# Nanobody design against a cystatin domain-containing protein from Actinopteri

Target: MLLLFSGLCLCSIVSCQRYTSVPGSPYNISTDNKGVLKAVLHGAYSFNNQTNDAFLFKPSAIEKAERQLVKGFKYILEVDLSRTVCLKKRHKEADLANCKFQPDGLLQQTFHCDFEVWTMPWLRFMKTTYFVCSPSD

Starting nanobody, numbered sequentially along the chain: QVKLEESGGGLVQAGGSLRLSCAASGRTLSIAIMGWFRQTPGKERELVAAILWYFPGTHYADSVKGRFTISRDNAKSTVYLQMNSLKPEDTAVYYCAAIRIRRRETYWGPGTQVTVSS

This is the structural model for those sequences.
Amino acid sequence: MLLLFSGLCLCSIVSCQRYTSVPGSPYNISTDNKGVLKAVLHGAYSFNNQTNDAFLFKPSAIEKAERQLVKGFKYILEVDLSRTVCLKKRHKEADLANCKFQPDGLLQQTFHCDFEVWTMPWLRFMKTTYFVCSPSD
Amino acid sequence: QVKLEESGGGLVQAGGSLRLSCAASGRTLSIAIMGWFRQTPGKERELVAAILWYFPGTHYADSVKGRFTISRDNAKSTVYLQMNSLKPEDTAVYYCAAIRIRRRETYWGPGTQVTVSS
């Protein structure tokens, strides 16, 4: 007496569930994803270029990442940036991976940051569209 | 908890100027954005101006660009709104707001009345 999968199904359960997923909605993505890591690094470059600290800041944690299908991808990122020992005057952004973090003490600083990074990989385009940061507790 | 205290509102003639101040106290370290909103009776609050607290960056509503200037003094935990060339349509209750990221919490001041007479 069970009418499971009888010939009266005009809309499969799988198809109906896909209707709740709107194209272009943000969705969670692994913080280990290569696109996320690239976007986070680009966000850090933007932070360093737009601030006047004497030292470079480097990602110290990625707390959350979302991706949204747009024209390309939009990454919505919660990232911690921590001050390094590398002086901006003496280092380029490409040096950032080799920069050690400041030791605990007066020069140690971490910011909680929200980044939005837009990319169109087929155009080799990547832009940090905004960021907002505050000191960590 | 963040507590906001506004001052500087009042009555002014069209074409005049006022300067609003908003002092923040309490746990202010985590505030990332401060700003001013305004509300007239029967309408929703609208953003007037916002300033990033720890970095350069300001934003203004189109209706106030060129006339209003937001600024901050981090040492005093205070945000300011300089309002020049005031018009009767600027009449509203002005609210200071402080916004934390991550928790998406907004703290509001009690509001200050600004009245611009013809």

All structures and binding effects described here are computed, not measured.

## CDR1 and the charged side of CDR3

Step 1 combines Ser30Gln, Ile31Ser and Ala32Phe in the nanobody's CDR1, and the modelled interaction gets much weaker. The original residues only graze the target around Ser134, and the variant has no reliable pose. Larger side chains may crowd this edge, but the three effects cannot be separated.

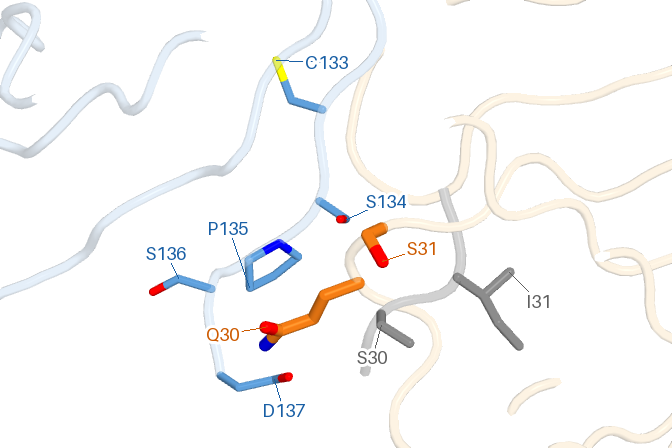
Ile31Ser and Ser30Gln on the earlier pose near target Cys133 to Asp137, with old side chains gray, new ones orange and target residues blue. Only one of the repeated predictions is pictured each time, with dashes for its possible hydrogen bonds; the discussion ignores those that don't recur across predictions.

Step 2, Arg102Lys in CDR3, is predicted to be deleterious. Arginine forms salt bridges with the target's Glu78, Asp80 and Asp114, hydrogen-bonds to the backbone of Val79 and Cys113, and lies against His112. The pose moves, and lysine keeps only the His112 contact. Despite its equal charge, it probably cannot reproduce the guanidinium group's spread of hydrogen bonds.

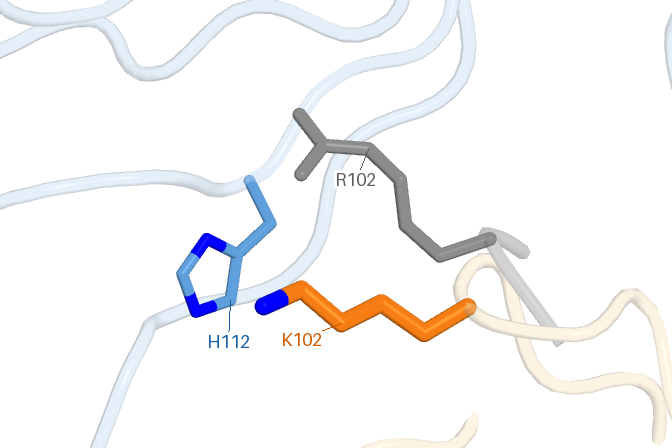
Arg102Lys beside target His112, with the old binder laid onto the new pose.

With Ala32Pro, Tyr54Arg and Arg102Ser, step 3 is predicted to bind far more weakly. No convincing pose emerges. Proline constrains CDR1, position 54 in CDR2 loses the ring that rests on the target's Ser134 and Pro135, and serine cannot form Arg102's salt bridges. Any of these could contribute.

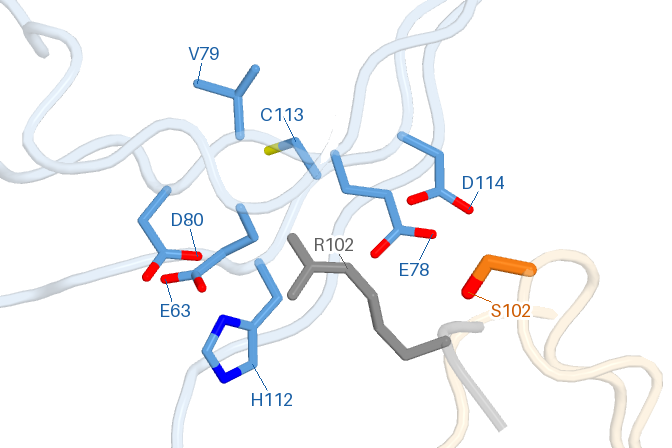
Arg102Ser on the earlier pose, with target Glu78, Asp80, His112 and Asp114.

## Around the target's Val132 to Ser134 strand

In step 4, Leu52Phe in CDR2 is expected to hurt badly. Leucine sits against the target's Val132, whereas the phenylalanine variant cannot be placed with confidence. Both are hydrophobic, so the likely problem is the ring's size or shape.

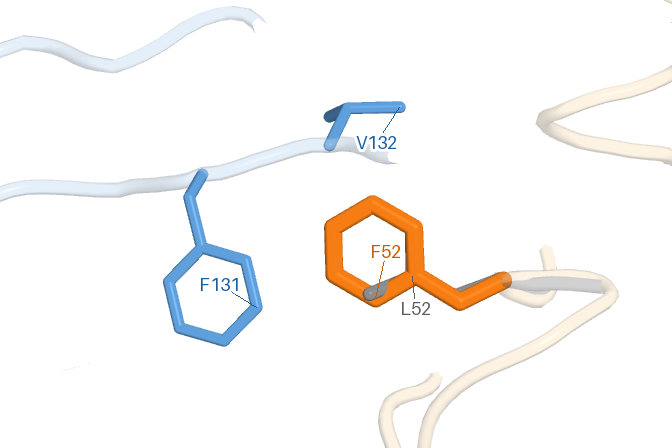
Leu52Phe on the earlier pose, near target Phe131 and Val132.

Step 5 tries Ile31Asn in CDR1, and the modelled interaction gets much weaker. The variant has no dependable pose, which isoleucine's faint contact with the target's Ser134 does little to explain. Both polar replacements tried here fare poorly, so a hydrophobic side chain may support the loop itself.

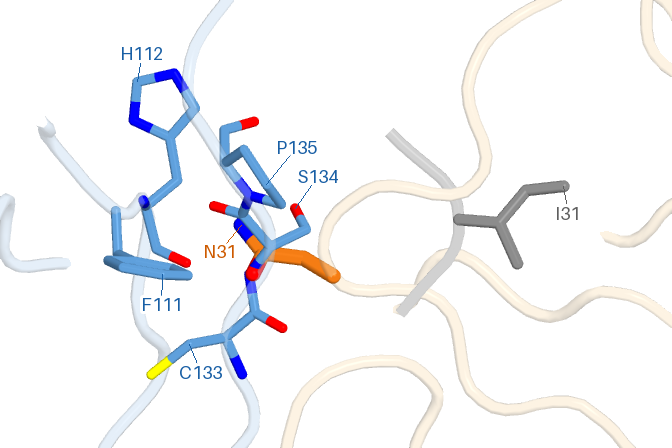
Ile31Asn on the earlier pose, near target Phe111, His112 and Cys133 to Pro135.

Step 6, Ile101Leu in CDR3, is predicted to be beneficial. As the pose adjusts, leucine retains isoleucine's contacts with the target's Cys113, Val132 and Cys133 but leaves His112 and Asp114. Moving the side chain's branch point outward may improve its fit against these strands. This becomes the best design so far.

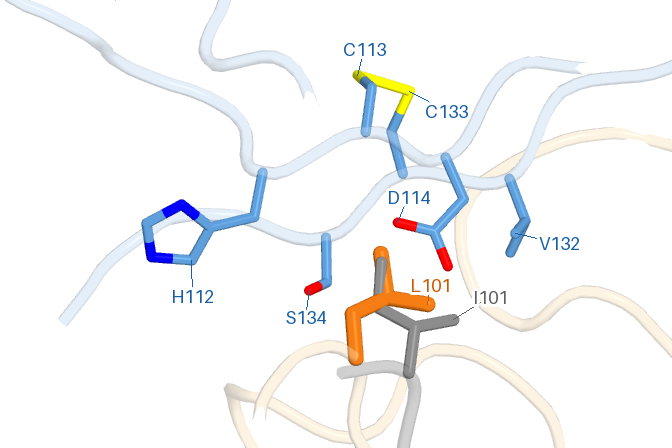
Ile101Leu among target His112 to Asp114 and Val132 to Ser134.

## The CDR2 and CDR3 loops

Step 7 adds Phe55Ile, Ile99Tyr and Arg102Lys, and the design is predicted to bind more tightly. In a shifted pose, position 55 in CDR2 keeps the target's helical Phe47 and Thr51 and trades Phe111 and Cys133 for Phe131. Position 99 in CDR3 has no lasting target contact before or after.

Lys102 again keeps only His112, but the binder's Arg104 now forms a salt bridge with target Glu78, and its Tyr54 reaches Phe111. These contacts may offset what lysine gives up in step 2. All three mutations are carried forward, though none can take the credit alone.

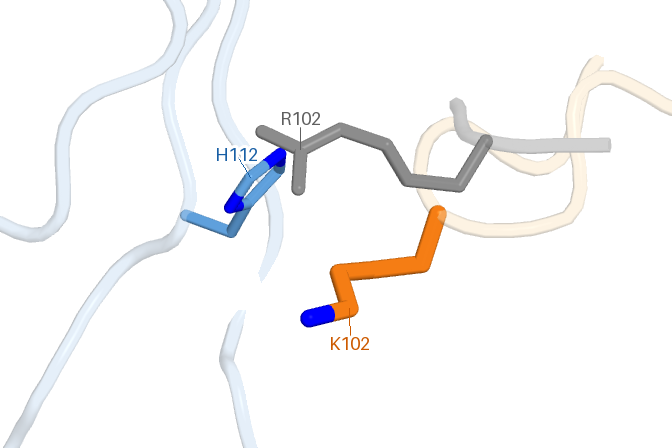
Arg102Lys next to target His112, with the old binder superposed on the new pose.

Tested alone in step 8, Tyr54Arg is predicted to be strongly deleterious. Tyrosine covers the target's Phe111, Ser134 and Pro135, and without it no credible pose remains. This largely nonpolar patch probably suits a flat ring better than a flexible, charged chain.

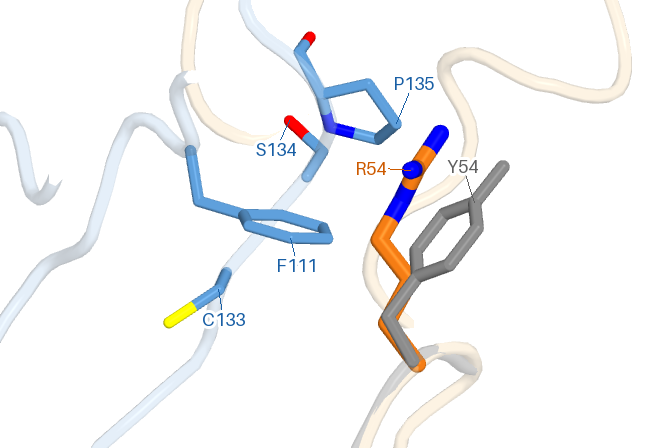
Tyr54Arg on the earlier pose, facing target Phe111 and Cys133 to Pro135.

Step 9 makes Tyr99Ile, Leu101Gly and Lys102Arg, which together are expected to hurt severely. The complex is no longer modelled reliably. Two mutations restore starting residues, while glycine removes a side chain that by now touches the target's His112, Asp114, Val132 and Cys133. That loss is a plausible cause, although it is not isolated.

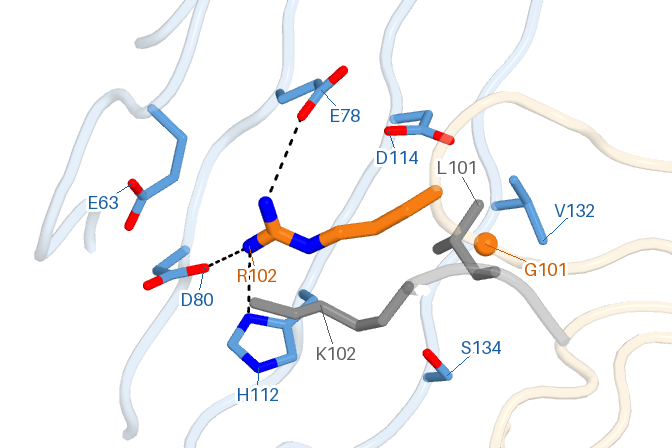
Leu101Gly and Lys102Arg, with target Glu78, Asp80, His112, Asp114 and Val132.

For step 10, Ile55Met, Leu101His and Arg104Asn, the modelled interaction gets far weaker. No trustworthy pose is found. Methionine reshapes the contact with the target's Phe47, Thr51 and Phe131, histidine brings polarity toward Val132 and Cys133, and asparagine lacks the charge that pairs with Glu78 and Asp114. Their separate shares are unknown.

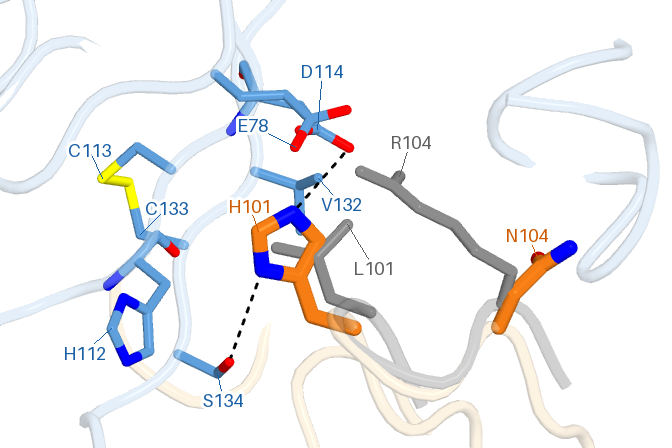
Leu101His and Arg104Asn, with target Glu78, His112 to Asp114 and Val132 to Ser134.

## CDR1 and the target's N-terminal segment

Step 11, Ser30Gly in CDR1, is expected to help. Both residues just brush the target's Ser134, but the pose moves: the binder's Leu29 settles on Pro135 and its Leu101 leaves His112. Glycine may let the loop bend or approach more easily. The variant becomes the best design so far.

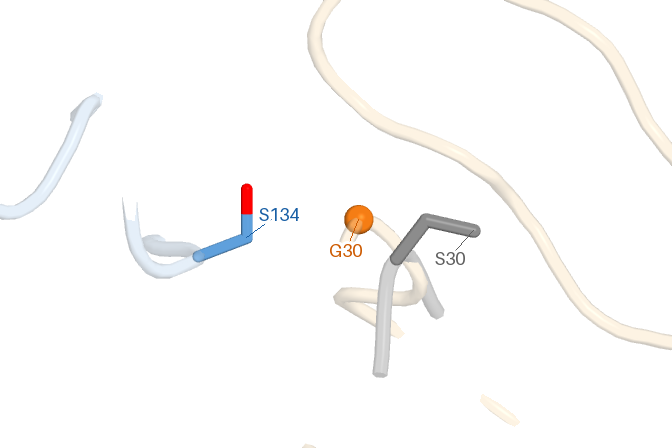
Ser30Gly beside target Ser134.

Step 12 reverts one CDR3 position with Tyr99Ile and is predicted to bind much more weakly. Tyrosine by now rests on the target's Leu4. Isoleucine touches both Leu4 and Phe5, and the binder's Leu101 regains His112, so lost contacts do not explain the result. The ring may fit better or help shape CDR3.

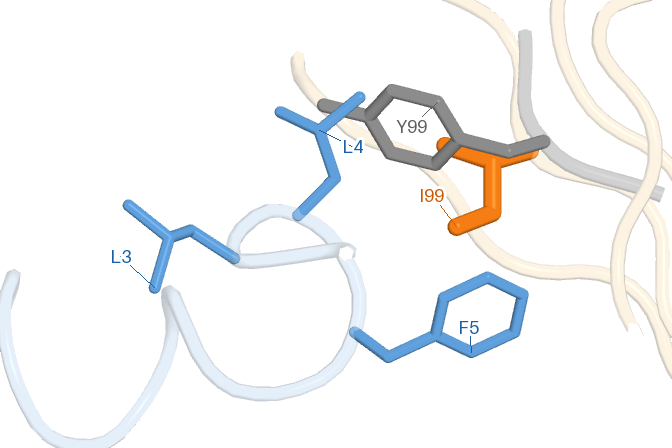
Tyr99Ile near target Leu3, Leu4 and Phe5.

Ile33Val, Tyr54Phe and Pro56Ala, combined in step 13, are predicted to be highly deleterious. Position 33 in CDR1 moves from the target's Val132 to Phe5, and alanine in CDR2 scarcely reaches Gln50, where proline sat snugly. Phe54 keeps tyrosine's contacts. The two smaller side chains are the likelier culprits, but the lost hydroxyl cannot be ruled out.

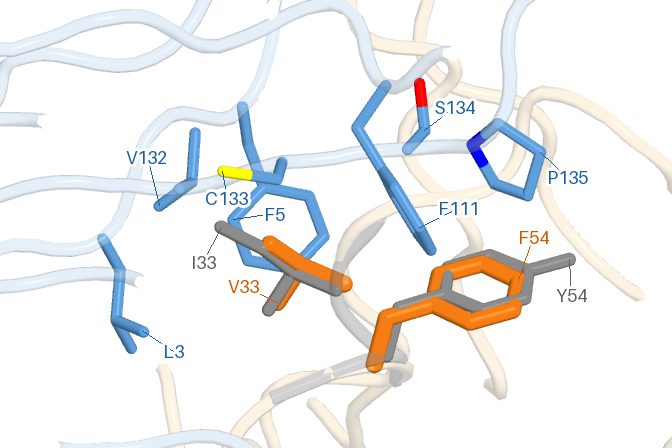
Tyr54Phe and Ile33Val, with target Phe5, Phe111 and Val132 to Pro135.

With Ile33Ser alone in step 14, the modelled interaction gets much weaker. The pose changes, and serine gives up the target's Val132 for a glancing contact with Leu4. Together with step 13, this suggests that the position needs enough hydrophobic bulk to reach Val132.

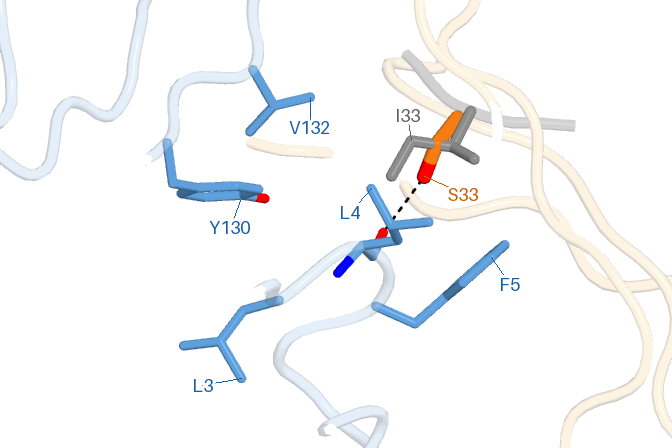
Ile33Ser near target Leu4, Phe5, Tyr130 and Val132.

Step 15, Tyr99Asn, is expected to hurt substantially. Asparagine loses the target's Leu4 and finds no stable partner, although the binder's Leu101 picks up His112 and Cys113 in the altered pose. Since isoleucine also fares badly here, a large aromatic side chain seems to matter more than hydrophobicity alone.

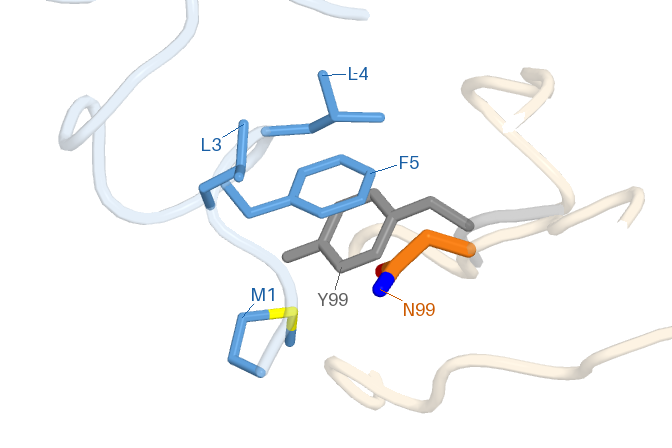
Tyr99Asn near target Met1, Leu3, Leu4 and Phe5.

## Within the CDR2 loop

Step 16, Trp53Met, is predicted to be beneficial and is kept. Neither residue touches the target consistently, so the effect is probably indirect. The pose shifts, bringing the binder's framework Phe37 onto target Ile13 and taking its Leu29 off Pro135. A slimmer, more flexible side chain may allow this repositioning.

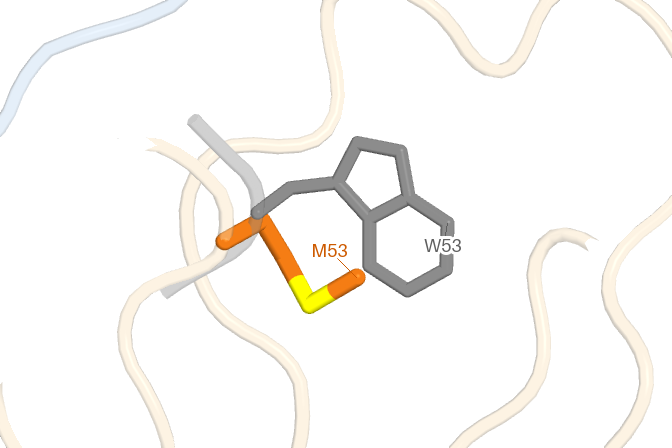
Trp53Met, with no target residue close enough to be drawn.

## The whole interface

The best design overall comes from step 16 and carries Ser30Gly, Trp53Met, Phe55Ile, Ile99Tyr, Ile101Leu and Arg102Lys. It is predicted to bind far more tightly than the starting nanobody, with a confidently modelled interface.

Final sequence: QVKLEESGGGLVQAGGSLRLSCAASGRTLGIAIMGWFRQTPGKERELVAAILMYIPGTHYADSVKGRFTISRDNAKSTVYLQMNSLKPEDTAVYYCAAYRLKRRETYWGPGTQVTVSS

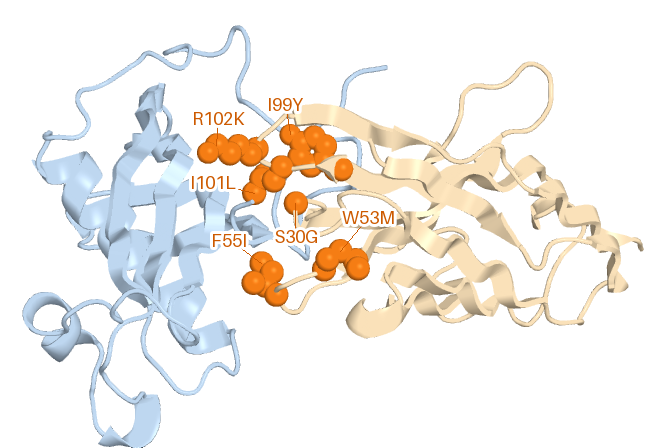
The final complex, with the target pale blue, the binder pale orange and side chains that differ from the start as orange spheres.

## What this target wants

The predictions favor well-fitted hydrophobic side chains on the target's strands. Binder Leu101 covers Val132 and Cys133, while Ile33 joins Val132 to Phe5 and Ile13 in the target's N-terminal segment. Aromatic residues are favored at binder position 54, against Phe111, Ser134 and Pro135, and at 99, against Phe5. Binder Ile55 meets Phe47 and Phe131, Pro56 meets Gln50, and Phe37, Leu47 and Ala50 cover the target's Ser12 and Ile13.

Positive charge suits the target's acidic residues: binder Arg104 pairs with Glu78 and Asp114, and Arg100 with Asp137. At binder position 102, arginine is favored in the starting design, while lysine on His112 is tolerated with Arg104 serving the acidic patch. Glycine is favored at 30, where its backbone hydrogen-bonds to target Ser134, and methionine over tryptophan at 53.

In the binder, the predictions argue against small polar residues at 31, 33 and 99, isoleucine in place of Tyr99, phenylalanine at 52 and arginine at 54. Glycine and histidine at 101 are also suspect, though each is tested only alongside other mutations.